# An antibody Fv against a plant cyclin-dependent kinase regulatory subunit

The starting design is an antibody Fv that sits across strands and neighbouring loops of its target, the cyclin-dependent kinases regulatory subunit from Mesangiospermae. All structures and binding outcomes here are computed predictions, not measurements.

Target: MGQIQYSEKYFDDTYEYRHVVLPPDVAKLLPKNRLLSENEWRAIGVQQSRGWVHYAIHRPEPHIMLFRRPLNYQQQQENQAQQAMLAK

Starting design: VH: QVQLQQSGPRLVRPSQTLSLTCAISGDSRSKRRYPWSWIRQSPSRGLEWLGRTQVGSSRRDDYAVSVKSRITVNPDTSRNQFTLQLNSVTPEDTALYYCARLGFIPGSPYHYFAYWGQGTLVTVSS VL: QSALTQPASVSGSPGQSITISCTGTSSDVGSIGGISWYQQHPDKAPKVLLYELTKRASGVSSRFSGSKSGNTASLTISGLQAEDQADYHCSSDAPGSKGVFGGGTKLTVL

Structure prediction before any mutation:
């Protein structure tokens, strides 16, 4: 039994990306041809910070899960929290 | 079309720093989000990946173990350029040096070297 | 073994099909599923032929095709032509891993 492996982040103009390589015993839990919600991929054991979206299926190797989130996600969450506090 | 133009000295003495520049043209968006790599080629080693840098919300650099103590890749987004610096060179660093831009396609975990510079032959000798 | 292994040379006659192999490990570093192929003529920079094993880059002839069996990726050139004489390199690069090249294969067209 292997461990879940997490790639380093990579980027385009809009998103930051990460992929996650599932070992065979975890990969058996993946539903076929369906993207998982955050609760669902956490339930199979994927552990990462908030905001990641399972956005695509790599059909040749479906055990590799593809994730992305908005570029600067953490900064955007901090700014929104600060603005909500100031708006009171 | 994206084009990569290399410049820099062709002769470097042992113990000095090799410094090469790669200038990007043909797409104003190319200044930023795709990874950039340096690759070298010699008869004894073939093609050898040296490193990759990407500048996004934060900078990410990865270097080959063989050179990681001596190498720096510095982006200059204001000039659409990035540079290779390789310190403390020896004759073993004599090679044809290429810069390359990685291609990335959403929906794939893989990259490929989509665009290559013309190559710069660097000789390290006394 | 994490390196990509290619034969040093291959030869064929015009009109024949030839295959160049690229063998690695099934480990996450250097995964065979992400192999790309490059053609390099003398005194020229490499040019991408295939990426993700089988996908042809823009402008690449359908005579070039890719496949995988186990830990071996293969580049097949059908209808061999004189201008196909070149060096061919396989490579793997993925985010979070180090890039790697095979040793290269010299194709001679007889």
């Amino acid at each position: 039994m292997g461990q879940i492996q997490y790639s380093e982040k990579y980027f385009d103009d809009t998103y930051e990306y990460r992929h996650v390589v599932l070992p065979p015993d975890v990969a058996k839990l993946l539903p076929k041809n369906r993207l998982l919600s955050e609760n669902e991929w956490r339930a199979i054991g994927v552990q990462q910070s908030r905001g990641w979206v399972h956005y695509a299926i790599h059909r040749p190797e479906p055990h590799i899960m593809l994730f992305r989130r908005p570029l600067n996600y953490q900064q955007q969450q901090e700014n929104q929290a600060q603005q909500a506090m100031l708006a009171k | 079309q994206v084009q990569l133009q290399q410049s820099g000295p062709r002769l470097v003495r042992p113990s000095q720093t090799l410094s090469l520049t790669c200038a990007i043209s043909g797409d104003s968006r190319s200044k930023r989000r795709y990874p950039w790599s340096w690759i070298r080629q010699s008869p004894s080693r073939g093609l050898e990946w040296l490193g990759r840098t990407q500048v996004g919300s934060s900078r990410r650099d990865d270097y080959a173990v063989s050179v990681k103590s001596r190498i720096t890749v510095n982006p200059d987004t204001s000039r659409n350029q990035f540079t290779l610096q390789l310190n403390s060179v020896t004759p073993e660093d004599t090679a044809l040096y290429y810069c390359a831009r990685l291609g990335f396609i959403p929906g794939s975990p893989y990259h490929y070297f989509a665009y290559w510079g013309q190559g710069t032959l660097v000789t390290v000798s006394s | 073994q994490s390196a990509l292994t290619q034969p040093a040379s291959v030869s064929g006659s015009p009109g024949q099909s030839i295959t160049i192999s690229c063998t690695g490990t099934s480990s996450d570093v250097g995964s065979i599923g992400g192999i790309s192929w490059y053609q390099q003529h003398p005194d020229k920079a490499p040019k991408v032929l295939l990426y993700e094993l089988t996908k042809r880059a823009s402008g690449v002839s359908s005579r070039f095709s890719g496949s995988k069996s186990g830990n071996t990726a293969s580049l097949t050139i059908s209808g061999l032509q004189a201008e196909d004489q070149a060096d061919y390199h396989c490579s793997s690069d993925a985010p979070g891993s180090k890039g790697v090249f095979g040793g290269g294969t010299k194709l001679t067209v007889l």

Numbering runs sequentially along each chain. In CDR-H3, VH P109 rests against target H19, H58, I64 and L66, and VH F104 against target Y10 and Y17. VH R33 and R60 form salt bridges with target D13 and E8, respectively. Each design is made from and compared with the baseline, the best design so far.

## CDR-L1

What does VL G33Y do, where glycine only grazes target E61? Predicted affinity increases sharply, and this design becomes the baseline. The tyrosine lies against target P60 and E61, while VH Q54 gains a hydrogen bond to the target K9 backbone and VH F104 reaches target F11. The ring probably covers surface that glycine leaves open.

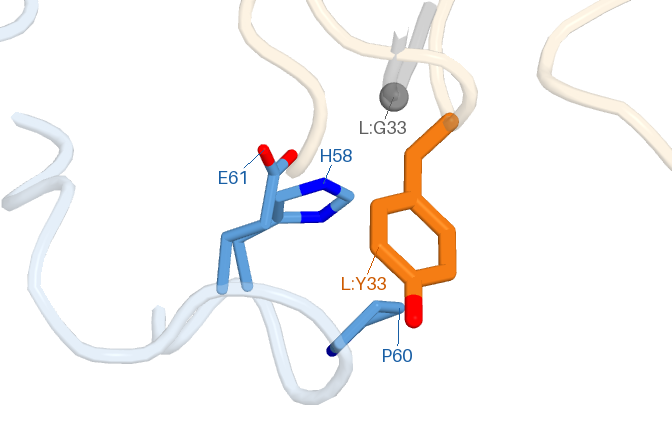
VL G33Y, with the old side chain in gray, the new one in orange and target H58, P60 and E61 in blue. Each close-up shows one of several predicted models, with close polar atoms joined by dashes; the description keeps to bonds found in a majority of the models.

What if VL Y33N replaces that ring on target P60 and E61 with an amide? The design is predicted to bind worse. Asparagine keeps only the P60 contact, and seems too small to span both residues.

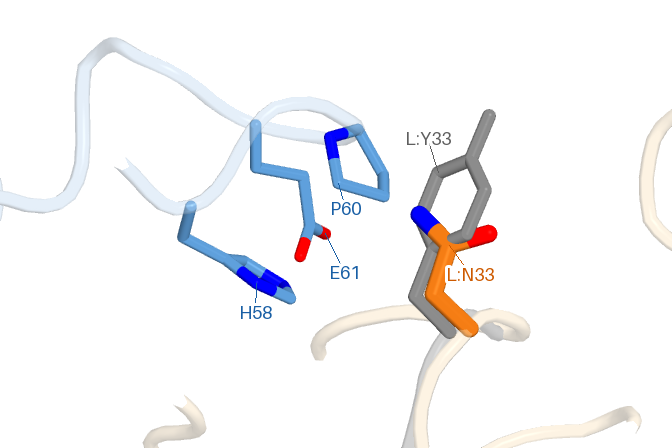
VL Y33N with target H58, P60 and E61.

How does VL Y33D fare in place of the same tyrosine? It is expected to be a far weaker binder, so tyrosine stays. Aspartate just brushes target P60, VH S30 loses target D13, and VH R60 loses its salt bridge to target E8. Repulsion from target E61 may explain why the acid costs more than the amide.

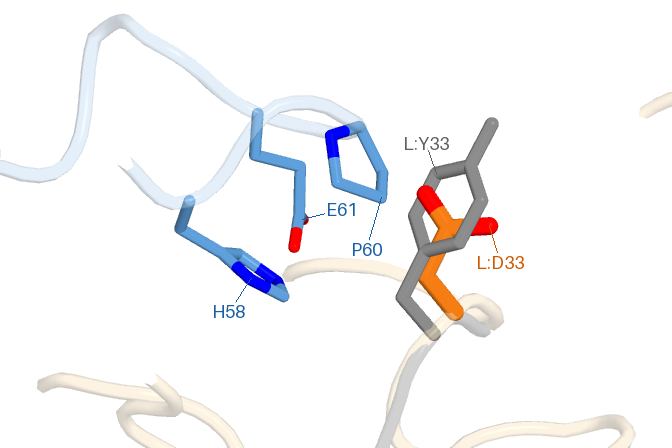
VL Y33D with target H58, P60 and E61.

## CDR-L3 and CDR-H3

Does VL G99W matter, given that this glycine has no stable contact with the target? The design outperforms the baseline in silico and takes its place. Tryptophan makes no lasting contact either. VH Y34 gains packing against target F11, while VH S30 loses packing against target D13, and VL P95 against target Y10 and H19. These shifts do not clearly explain the gain.

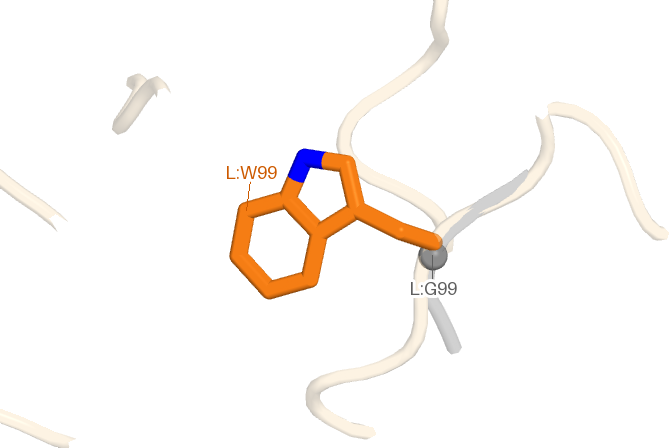
VL G99W, with no target residue near enough to draw.

What happens with VH S108F, where serine lightly meets target Y10 and L66? Predicted affinity decreases steeply, and serine is kept. The variant cannot be placed reliably on the target, so its contacts are unknown. There may be no room for a ring here.

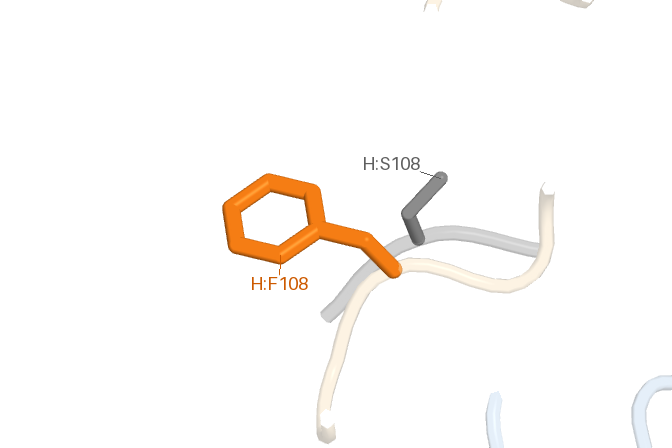
VH S108F laid onto the baseline's pose, with no target residue near enough to draw.

And VL A94T, at an alanine with no consistent target contact? Predicted binding is about the same, so alanine remains. Threonine also stays clear of the target, and VH Y34 loses its packing against target F11 at no evident cost.

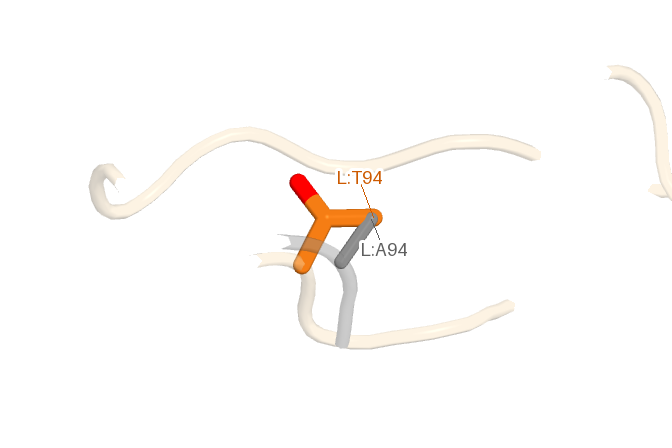
VL A94T, with no target residue in drawing range.

What comes of VH G107M, where the glycine backbone hydrogen-bonds to target Y55? The design is predicted to bind far worse and is set aside. Methionine touches target A56, but the hydrogen bond disappears and VH P106 leaves target Y17. The added side chain probably displaces this closely fitted turn.

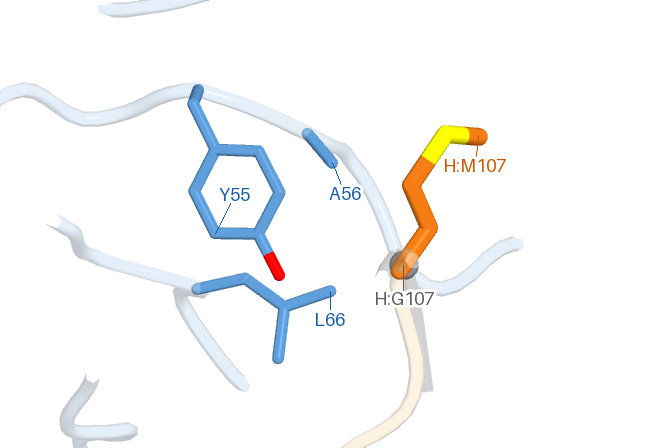
VH G107M with target Y55, A56 and L66.

How about VH P106M, at the proline resting on target Y17? It underperforms in silico, so proline stays. Methionine lies against target Y55 instead. Both the Y17 contact and proline's restraint on the loop may be missed.

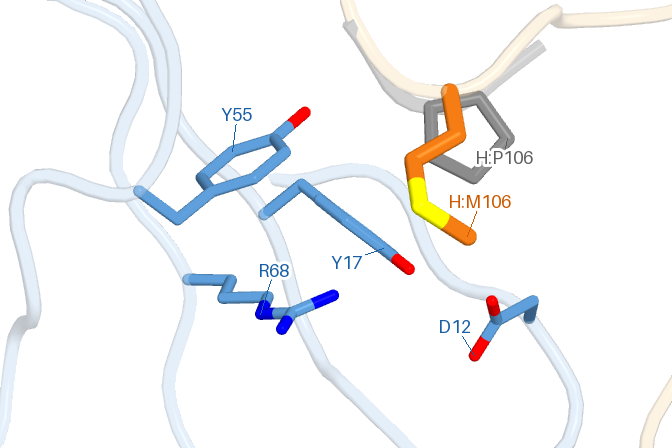
VH P106M with target D12, Y17, Y55 and R68.

What does VH F104W do to a ring that meets target Y10, F11 and Y17? Predicted affinity holds roughly level, and phenylalanine is retained. Tryptophan keeps Y10 and Y17, though neither it nor VH Y34 now packs against F11. Either aromatic ring appears to suit the two tyrosines.

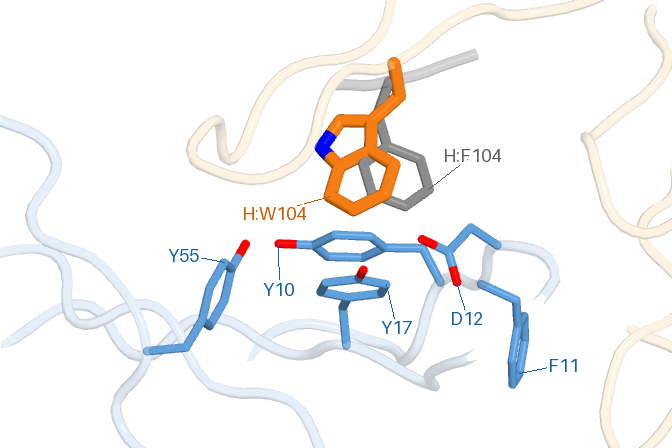
VH F104W with target Y10, F11, D12, Y17 and Y55.

## CDR-H1

What follows from VH Y34K, where tyrosine lies against target F11 and D12 and hydrogen-bonds to the F11 backbone? The design is expected to bind about as well, and the baseline stands. Lysine only skims F11, which suggests that the tyrosine's contacts contribute little.

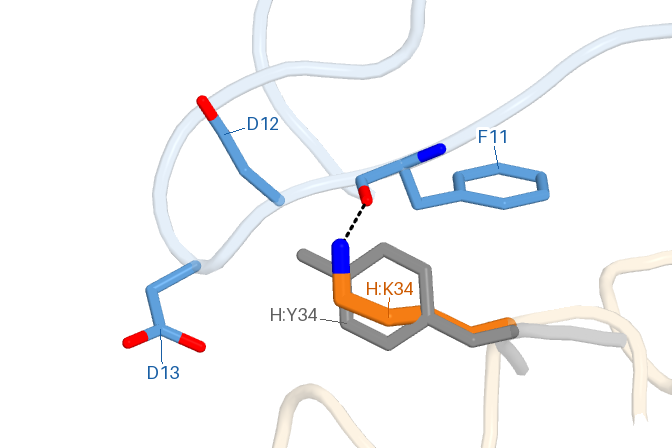
VH Y34K with target F11, D12 and D13.

How does VH K31R compare, given that lysine leans on target D13 and forms a salt bridge with it? The two perform similarly in silico, so lysine stays. Arginine keeps the charge but finds no stable contact. The bridge may be worth little, as is common for ion pairs exposed to water.

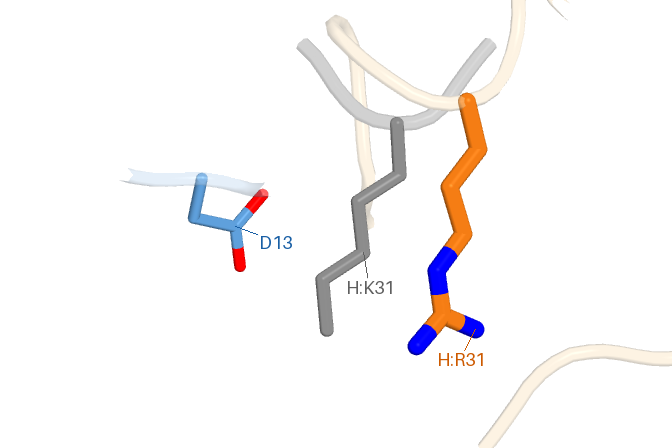
VH K31R with target D13.

What about VH P35I, at a proline with no lasting target contact? The design is expected to be a stronger binder and becomes the baseline. Isoleucine does not engage the target either, and VH Y34 loses its packing against target F11. The contacts offer no explanation, though removing proline might let the backbone settle more comfortably.

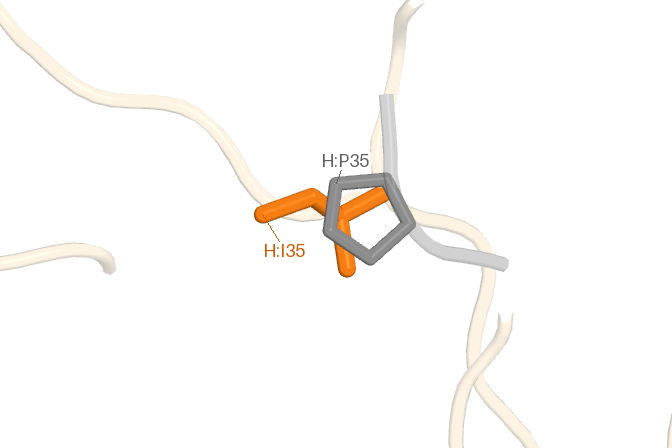
VH P35I, with no target residue close enough to show.

## CDR-H3 and CDR-H2

What does VH G107S do at the glycine whose backbone bonds to target Y55? Predicted affinity decreases, and glycine is kept. Serine preserves the hydrogen bond, yet VH P106 loses target Y17, as it does with methionine at this site. Even a small side chain seems to disturb the turn.

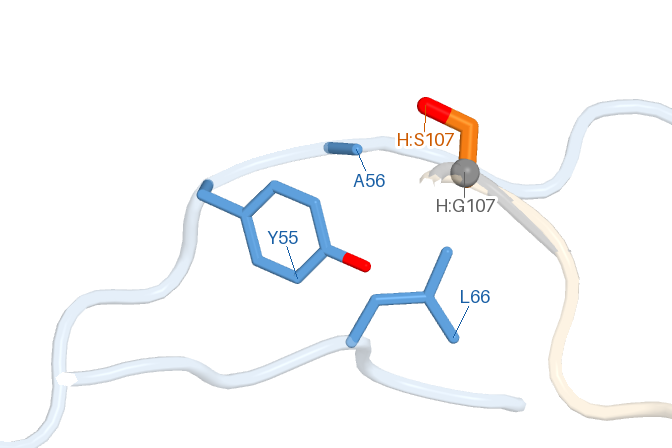
VH G107S with target Y55, A56 and L66.

How does VH H111W fare, where histidine sits against target Y10? It is predicted to bind worse, so histidine remains. Tryptophan touches the same residue, leaving the loss unexplained by contacts. Its bulk may fit the loop less well.

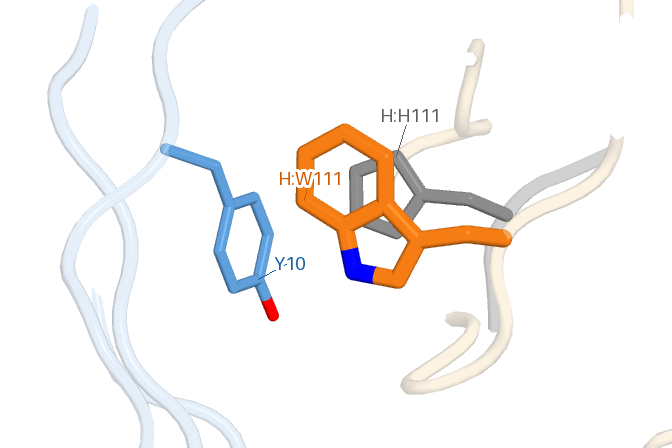
VH H111W with target Y10.

What results from VH G56V, where glycine makes only glancing contact with target F11? Predicted affinity is essentially unchanged, and the change is not carried forward. Valine does settle against F11, but extra contact there apparently adds little.

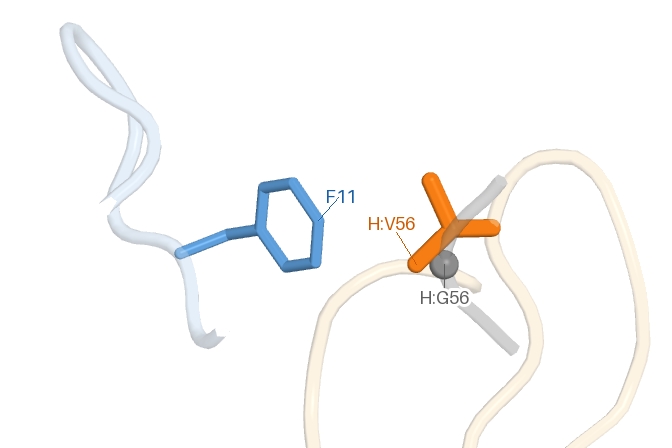
VH G56V with target F11.

And VH P109H, at the proline nestled among target H19, H58, I64 and L66? The design underperforms by a wide margin in silico, and proline stays. Histidine keeps all but H58 and hydrogen-bonds to target E61. VH Y110 shifts its packing from H58 to E61, and VL Y33 reaches H58. Farther away, VH R33 loses a hydrogen bond to target N72, and VH R60 its packing against target E8. A larger, polar ring on this partly hydrophobic patch probably alters how the whole Fv sits.

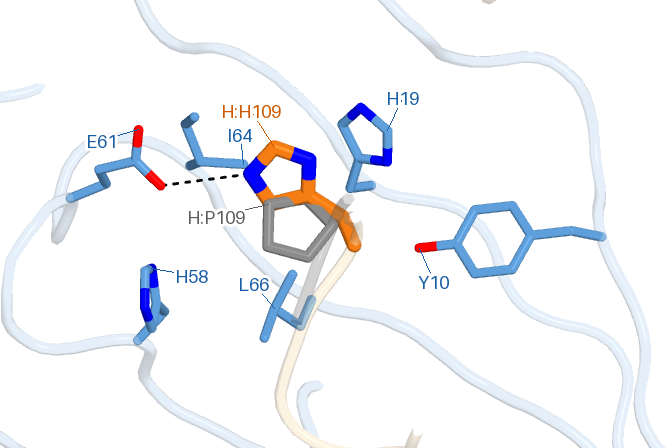
VH P109H with target Y10, H19, H58, E61, I64 and L66.

## The whole interface

The best design overall combines VL G33Y/G99W with VH P35I. It is predicted to bind far better than the start, and its interface is modelled with confidence.

Final design: VH: QVQLQQSGPRLVRPSQTLSLTCAISGDSRSKRRYIWSWIRQSPSRGLEWLGRTQVGSSRRDDYAVSVKSRITVNPDTSRNQFTLQLNSVTPEDTALYYCARLGFIPGSPYHYFAYWGQGTLVTVSS VL: QSALTQPASVSGSPGQSITISCTGTSSDVGSIYGISWYQQHPDKAPKVLLYELTKRASGVSSRFSGSKSGNTASLTISGLQAEDQADYHCSSDAPGSKWVFGGGTKLTVL

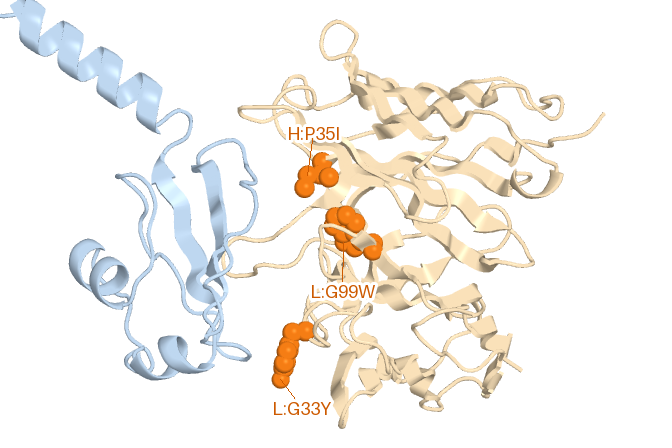
The final complex, with the target in pale blue, the binder in pale orange and the side chains of VL G33Y/G99W and VH P35I as orange spheres.

The predictions favor a closely fitted CDR-H3. It has compact VH P109 on target H19, H58, I64 and L66, VH G107 with its backbone bonded to target Y55, and VH P106 on target Y17. An aromatic ring at VH 104 covers target Y10 and Y17. They also favor tyrosine at VL 33 over target P60 and E61, on a loop that VH Y110, VL S31 and VL E52 also contact. VL W99 and VH I35 help without stable target contacts, presumably indirectly.

The changes tried at VH 31, 34 and 56, near target F11 to D13, make little predicted difference. What the predictions disfavor is a small polar or acidic residue at VL 33, a side chain at VH 107, a bulky ring at VH 108 or 111, and replacing either CDR-H3 proline.